The target is a bacterial ribosome hibernation promoting factor, a protein known for helping to keep ribosomes idle when growth slows. The chain used here may be a single domain of it.

Target sequence: MKFQVIGKNIKLTDAIKGHLDNKINKIFPNADESTGVRISLCVKKNRHIADVTIKTNGVTLHACDETEDLYTSMDGVLKKIEKHLKKHKARAQDLKIKSGFEIKKMSAD

The binder is a nanobody of 124 residues, numbered straight along its chain rather than by an antibody scheme.

Starting binder sequence: QVQLQESGGGLVQTGGSLRLSCKASGRTSGINSMAWSRQAPGKQREFVASIRLRDGSTYYSGSVKGRFTVSRDNAKETVYLQMNDLKPEDSAVYYCAAILVYDGPPNSIRIYYWGRGTQVTVSS

Co-folded model of the target and the binder:
């Protein structure tokens, strides 16, 4: 899995990168080198924006969250992705997102 | 999974026309919009045009507005890109995308399924 964090108007500390890395690996335990995750963090005054792009095998997911706290925005967007894909398991399989709520084998259906 | 098959690319002279087609198949229920993007060598992929399947609303990048027209068939399984007055700057691989939108704006989740692309080459 290729993982990138980009910041605008913020200091990208090792703490931020480590926090995101831990969360991402929990969500994408089955990701391989064909999967790319880009997280863009932006701060304008009290607006903290976290934007996530996930790309794999011709499929792309975009999600965004904004709050008044950077960690809340980062955790919020990732939780939103996880919750949504629990509801839409076929789409989760297409993105190689954690399938703990998932199908162990698609052919077993 | 959604499969997209682009067709209609080729070599054309400046000022000429081409029509691209993209057929969606597989799990196509719930597709909100279909779109065309393009990527020239050494450049990032850029948006060209899109059409919302529910109401037929269209959107164009500034570089193609007035020259390109996106449309759909009645079954909403195929979209077209009519490209007129082609310029060398339009040379690129053109990609079709099917777009699913979950939750409403501004915090929507969007999932894109991309085709393999079709080459368009405009010679002077």
């Amino acid at each position: 899995m290729k993982f990138q964090v980009i910041g605008k108007n913020i200091k990208l500390t090792d703490a931020i990168k480590g926090h995101l890395d831990n969360k991402i690996n929990k969500i994408f335990p089955n990701a391989d080198e064909s999967t790319g995750v880009r997280i863009s963090l932006c701060v304008k005054k009290n607006r903290h924006i976290a934007d996530v792009t996930i790309k794999t095998n011709g499929v792309t997911l975009h999600a965004c969250d904004e709050t008044e706290d950077l960690y809340t925005s980062m955790d919020g967007v990732l939780k939103k992705i996880e919750k949504h894909l629990k509801k839409h398991k076929a789409r989760a399989q297409d993105l190689k997102i954690k399938s703990g709520f998932e199908i162990k084998k698609m052919s077993a259906d | 999974q959604v499969q997209l098959q682009e067709s209609g690319g080729g070599l054309v002279q400046t000022g000429g026309s081409l029509r691209l087609s993209c057929k969606a198949s597989g799990r196509t229920s719930g597709i909100n919009s279909m779109a065309w993007s393009r990527q020239a060598p050494g450049k990032q992929r850029e948006f060209v045009a899109s059409i919302r399947l529910r109401d037929g609303s269209t959107y164009y990048s500034g570089s193609v507005k007035g020259r390109f027209t996106v449309s759909r068939d009645n079954a909403k399984e195929t979209v077209y890109l009519q490209m007129n007055d082609l310029k060398p700057e339009d040379s690129a691989v053109y990609y079709c995308a099917a777009i699913l939108v979950y939750d409403g704006p501004p915090n929507s989740i969007r999932i894109y399924y991309w085709g393999r692309g079709t080459q368009v080459t405009v010679s002077s």

Every structure and every outcome below was computed, not measured, so each binding effect is a prediction.

The modelled site combined two surfaces of the target: a strand running from Gly58 to His62, and a helix face carrying Lys80, His84, His88, Arg91 and Asp94. Much of that helix face is basic, with Asp94 the acidic exception. The nanobody met it mainly with its long third loop, CDR3. There, the backbones of Arg110 and Tyr112 paired with the target's His62 and Thr60, while Ile109, Ile111 and Tyr113 laid side chains against the surface. Trp114, just past the loop, paired with Gly58 and also contacted Thr60. Nearer the front of the loop, Tyr102 rested on His84 and His88, and the backbone of Asn107 hydrogen-bonded to Lys80. Arg27, in CDR1, sat close to the target's Arg91, two positive charges side by side.

The first candidate carried S29D, in CDR1. With this edit introduced into the binder, binding was predicted to stay about the same. Ser29 had only grazed the target's Arg91, and Asp29 made a backbone hydrogen bond to it. That bond came from the backbone, not the new acidic group, which may be why the added charge counted for little. The parent sequence stayed as it was.

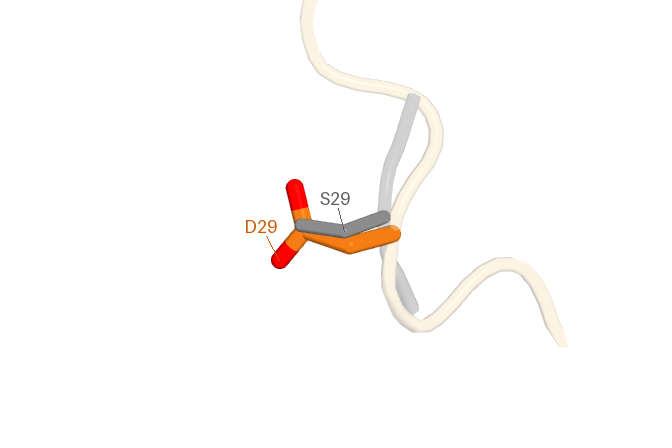
S29D in close-up, with the old side chain in gray and the new one in orange; target residues are colored blue in these views, but none is close enough to be drawn here. Dashes in these pictures mark polar contacts in a single prediction; the description keeps to bonds found in a majority of the models.

Next came Y113Q, near the end of CDR3. Basically, this edit pushed predicted binding far downward. Tyr113 had packed on the target's Val59, Arg91 and Asp94 and hydrogen-bonded to the last two. Gln113 had only slight contact with Gly58 and Val59, and the whole binder shifted in the model. Losing the aromatic ring probably cost the loop an anchor. The edit was dropped.

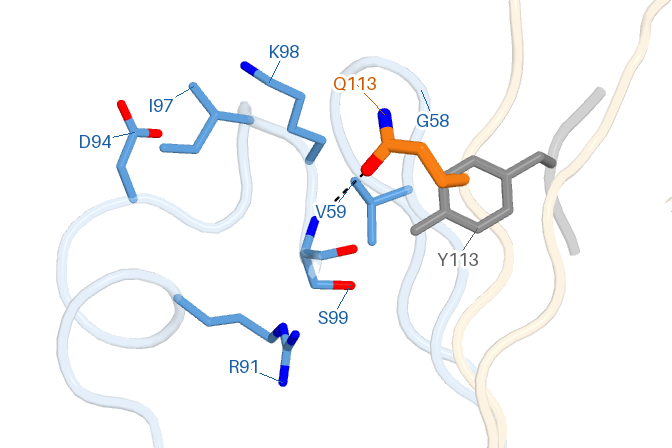
Y113Q beside the target's Gly58, Val59, Arg91 and Asp94.

The following candidate tested the same position with Y113F, and it was predicted to underperform the parent sequence, though not by the widest of margins. Phe113 kept its packing on Val59 and Arg91 but lost both hydrogen bonds and the contact with Asp94. Phenylalanine is tyrosine without the hydroxyl, so that polar group likely mattered. Tyr102 also lost its contact with His88, which may have contributed. Tyr113 was retained.

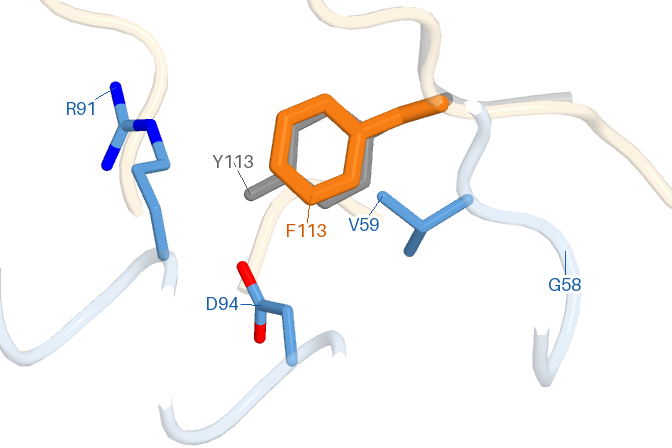
Y113F beside the target's Gly58, Val59, Arg91 and Asp94.

R110Y changed the middle of CDR3. With it in the binder, binding was predicted to weaken severely. Arg110 had paired with the target's His62 through its backbone, and the model of Tyr110 was too uncertain to read contacts from. Since the recorded contact did not involve the arginine side chain, it doesn't explain the size of the drop. Arg110 stayed.

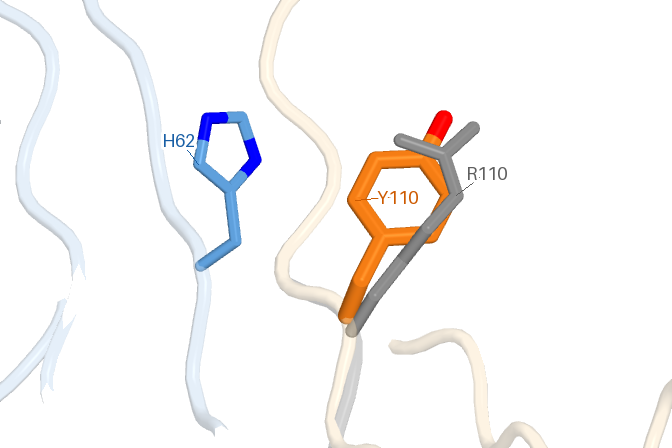
R110Y beside the target's His62.

Y112S came next, in the stretch of CDR3 that runs along the target strand. Basically, it pushed predicted binding downward, by a plain margin. Ser112 kept the backbone pairing with Thr60 but lost the packing that Tyr112 had made on that same residue. A small side chain probably left the strand less well covered. The parent sequence was unchanged.

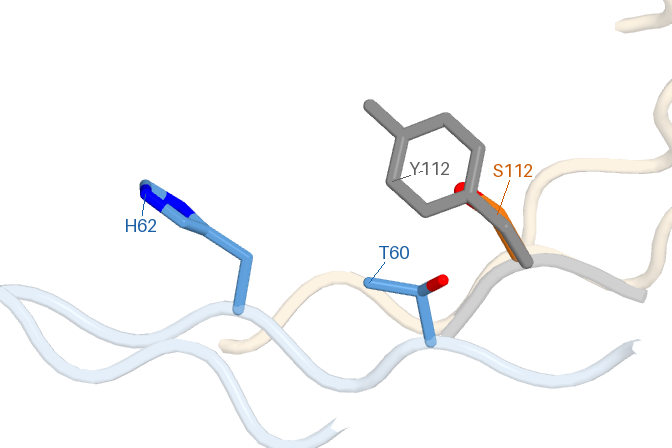
Y112S beside the target's Thr60 and His62.

Another candidate carried Y102H, toward the front of CDR3, and was predicted to fall far short of the parent sequence. On paper the exchange looked fair: His102 still packed on His84 and gained a hydrogen bond to Arg91, giving up only His88. One possible reason is that histidine can take on positive charge, a poor match for a patch already rich in basic residues. Tyr102 remained.

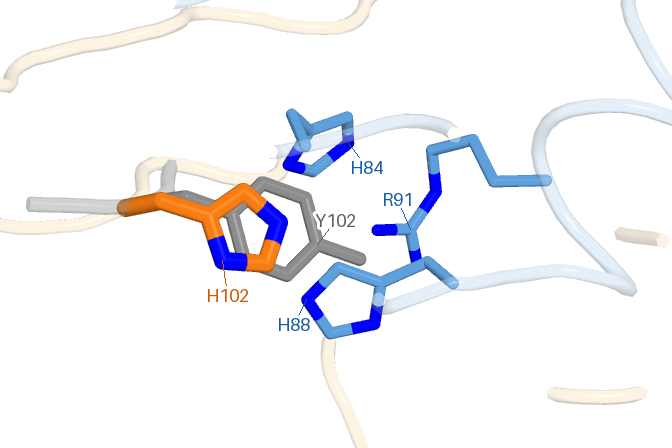
Y102H beside the target's His84, His88 and Arg91.

L100P sat two positions earlier in the loop. With it introduced, predicted binding became far weaker. Leu100 had made only marginal contact with Arg91, and the proline version gave no pose that could be trusted. The lost contact was too small to account for this. Proline restricts the backbone, so a disturbed loop is a reasonable guess. The edit was not kept.

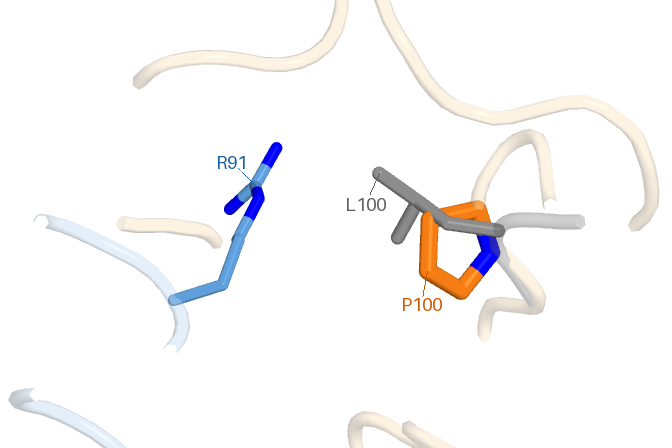
L100P, laid onto the parent's pose, beside the target's Arg91.

With I109Q, attention moved to the center of CDR3. Basically, the edit pushed predicted binding far downward. Ile109 had packed against the target's Leu61, Lys80 and His84, and no reliable placement emerged for Gln109. A polar side chain is likely a poor substitute for a greasy one against Leu61. Ile109 held its place.

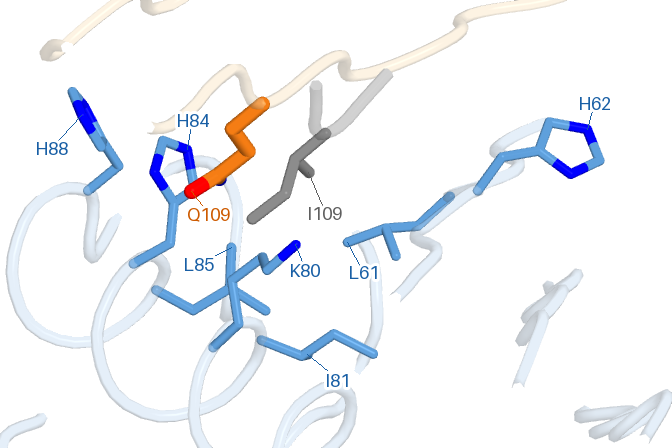
I109Q, laid onto the parent's pose, beside the target's Leu61, Lys80, Ile81 and His84.

The next candidate returned to position 112 with Y112L, and it too was predicted to bind less well than the parent sequence. As with serine, the backbone pairing with Thr60 survived and the side-chain packing did not. Leucine is larger and greasier than serine, yet it didn't rescue the position, which suggests that the aromatic ring itself was useful. Tyr112 stayed.

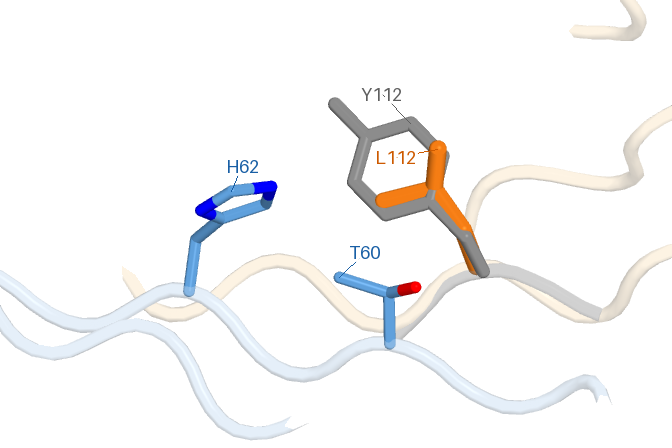
Y112L beside the target's Thr60 and His62.

N107S altered the middle of CDR3, near the target's Lys80. With this edit, binding was predicted to hold about level. Asn107 had offered a backbone hydrogen bond to Lys80. Ser107 packed on Asp65 and Lys80 and hydrogen-bonded to Lys80, while neighboring Ser108 gained a backbone pairing with Cys64. Those additions look favorable, and the contacts don't explain why they brought no predicted gain. The parent sequence stood.

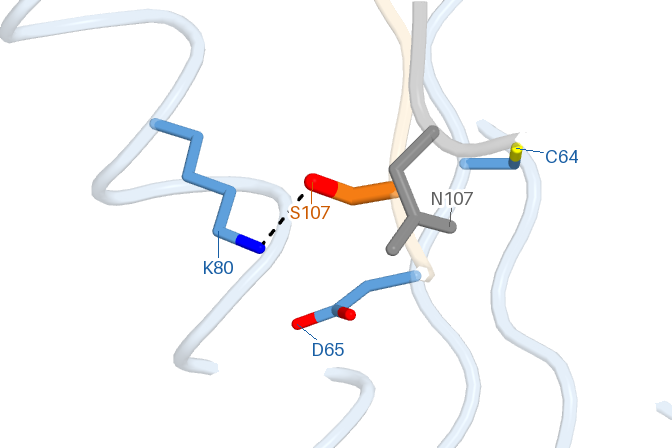
N107S beside the target's Cys64, Asp65 and Lys80.

Y112R placed a long, charged side chain opposite the strand. Basically, it drove predicted binding far downward. The model could not settle on a position for Arg112, so neither the pairing with Thr60 nor the packing on it could be counted on. Arginine has length but no aromatic ring, and its positive charge may also sit badly beside a largely basic site. The edit was set aside.

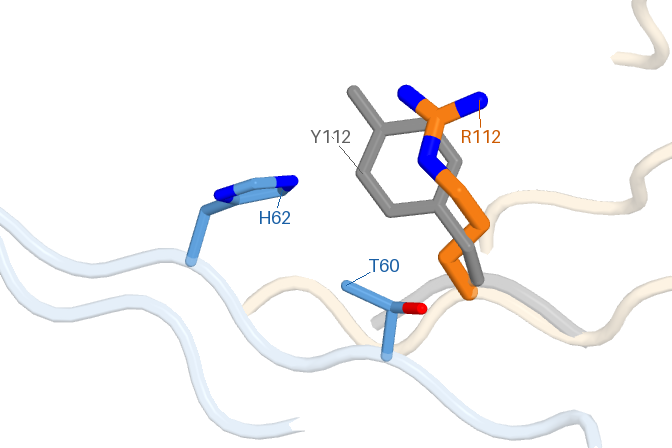
Y112R, laid onto the parent's pose, beside the target's Thr60 and His62.

Then came a candidate carrying I111S, which was predicted to do far worse than the parent sequence. Ile111 had packed on the target's Leu61 and Arg91, bridging strand and helix. Ser111 had no dependable pose. Serine is small and polar, so it probably could not fill the space or replace the greasy contact with Leu61. Ile111 was kept.

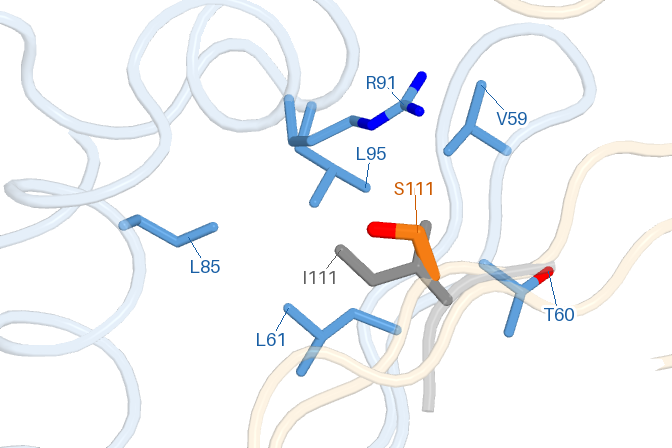
I111S, laid onto the parent's pose, beside the target's Val59, Leu61 and Arg91.

L100V was a gentler change at position 100, swapping one greasy side chain for a slightly smaller one. With it in place, binding was predicted to weaken, by a plain margin. Both residues touched Arg91 only lightly, so the contacts leave the result unexplained. Leu100 remained in the parent sequence.

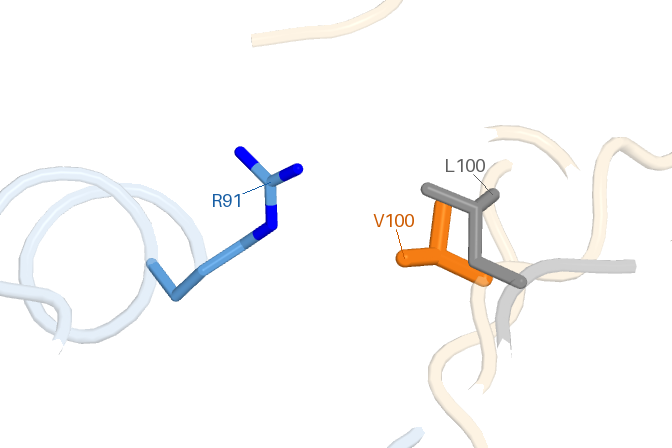
L100V beside the target's Arg91.

Y112G stripped the side chain from position 112 altogether. Basically, predicted binding went far downward. Tyr112's packing on Thr60 had nothing to replace it, and the model gave no trustworthy pose in which to look for the backbone pairing. Glycine also makes a chain more flexible, which may have added to the loss. Tyr112 stayed once more.

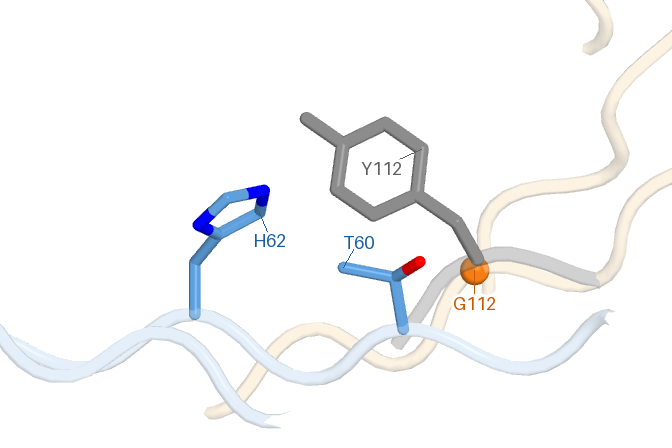
Y112G, laid onto the parent's pose, beside the target's Thr60 and His62.

The next candidate carried N107I, at the position where serine had been tried, and it was predicted to outperform the parent sequence. The backbone hydrogen bond to Lys80 disappeared, but Ile107 packed on Asp65 and Lys80. Ile109 also reached Ile81, while Trp114 lost its hydrogen bond to Thr60. Isoleucine's larger greasy surface, perhaps lying along the carbon chain of Lys80, is a plausible source of the gain. N107I was carried forward into a new parent sequence.

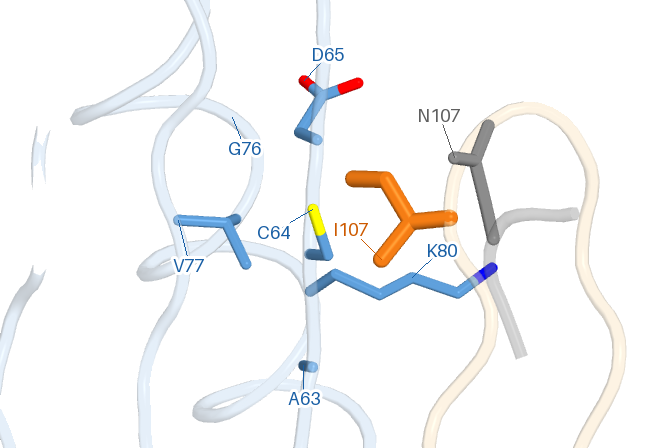
N107I beside the target's Ala63, Cys64, Asp65 and Lys80.

I109L was tested on that new parent. With it introduced, binding was predicted to weaken, by a plain margin. Leu109 still packed on Lys80, Ile81 and His84 but exchanged Leu61 for Ala63. Ser108 gained a pairing with Cys64, while Tyr102 lost a hydrogen bond to Arg91 and Ile111 lost its packing there. Leucine is just as greasy as isoleucine, so the different branching of the side chain probably mattered. Ile109 stayed, alongside Ile107.

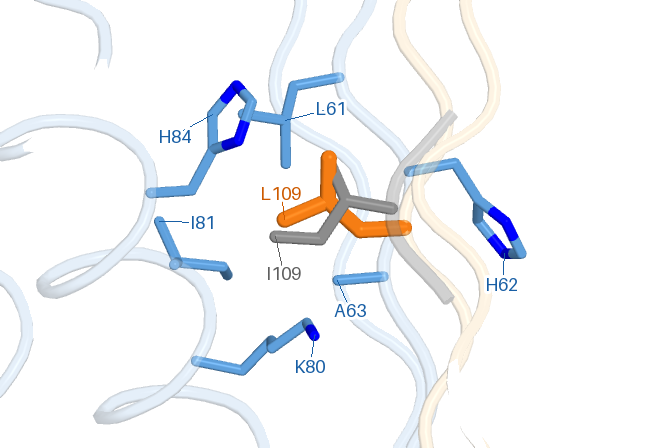
I109L beside the target's Leu61, Ala63, Lys80, Ile81 and His84.

Y102D revisited the front of CDR3, again with N107I in place. Basically, it pushed predicted binding upward. Tyr102 had packed on His84 and hydrogen-bonded to Arg91, whereas Asp102 scarcely met His84. The gains lay nearby: Leu100 packed on Arg91, the backbone of Val101 hydrogen-bonded to it, and the binder's own Asp103 formed a salt bridge with Lys87. In exchange, Gln1 lost Asp94, and Ile107 lost its packing on Asp65 and Lys80. An acidic residue probably suits this basic patch better than tyrosine. Y102D joined N107I in the parent sequence.

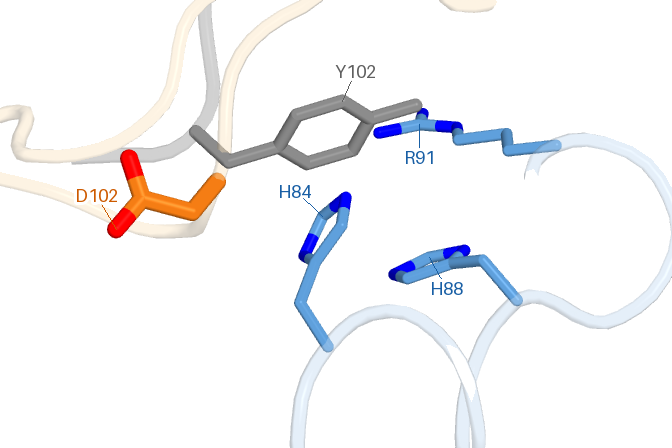
Y102D beside the target's His84, His88 and Arg91.

The overall best was therefore the starting nanobody with N107I + Y102D, predicted to bind far better than the original.

Final binder sequence: QVQLQESGGGLVQTGGSLRLSCKASGRTSGINSMAWSRQAPGKQREFVASIRLRDGSTYYSGSVKGRFTVSRDNAKETVYLQMNDLKPEDSAVYYCAAILVDDGPPISIRIYYWGRGTQVTVSS

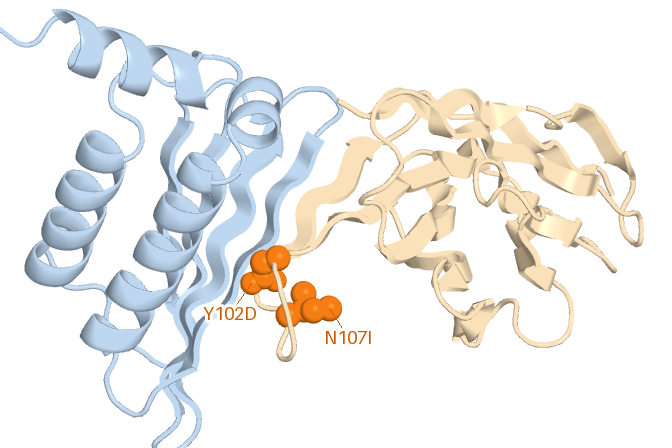
The whole final complex, with the target in pale blue, the binder in pale orange, and the side chains that differ from the start as orange spheres.

What the predictions favor is a CDR3 that pairs with the target strand while its side chains reach over to the helix. Positions 109 and 111 carry the greasy core and want isoleucine: a polar replacement was heavily penalized at each, and even leucine fell short at 109. Position 112 wants tyrosine against Thr60, since serine, leucine, arginine and glycine all did worse. Position 113 wants tyrosine as well, for both its ring and its hydroxyl, which serve Val59 and Asp94 in the final model.

Facing the basic helix, position 102 favored aspartate and disfavored histidine, so added positive charge there is best avoided. Acid was no cure-all, however: S29D, near Arg91, changed little. Position 107 favored isoleucine over asparagine or serine, though its packing had gone from the final model, so the reason for that gain is less secure. Leu100 and Arg110 are best left alone, even though the contacts don't fully say why, and proline at 100 looks especially risky.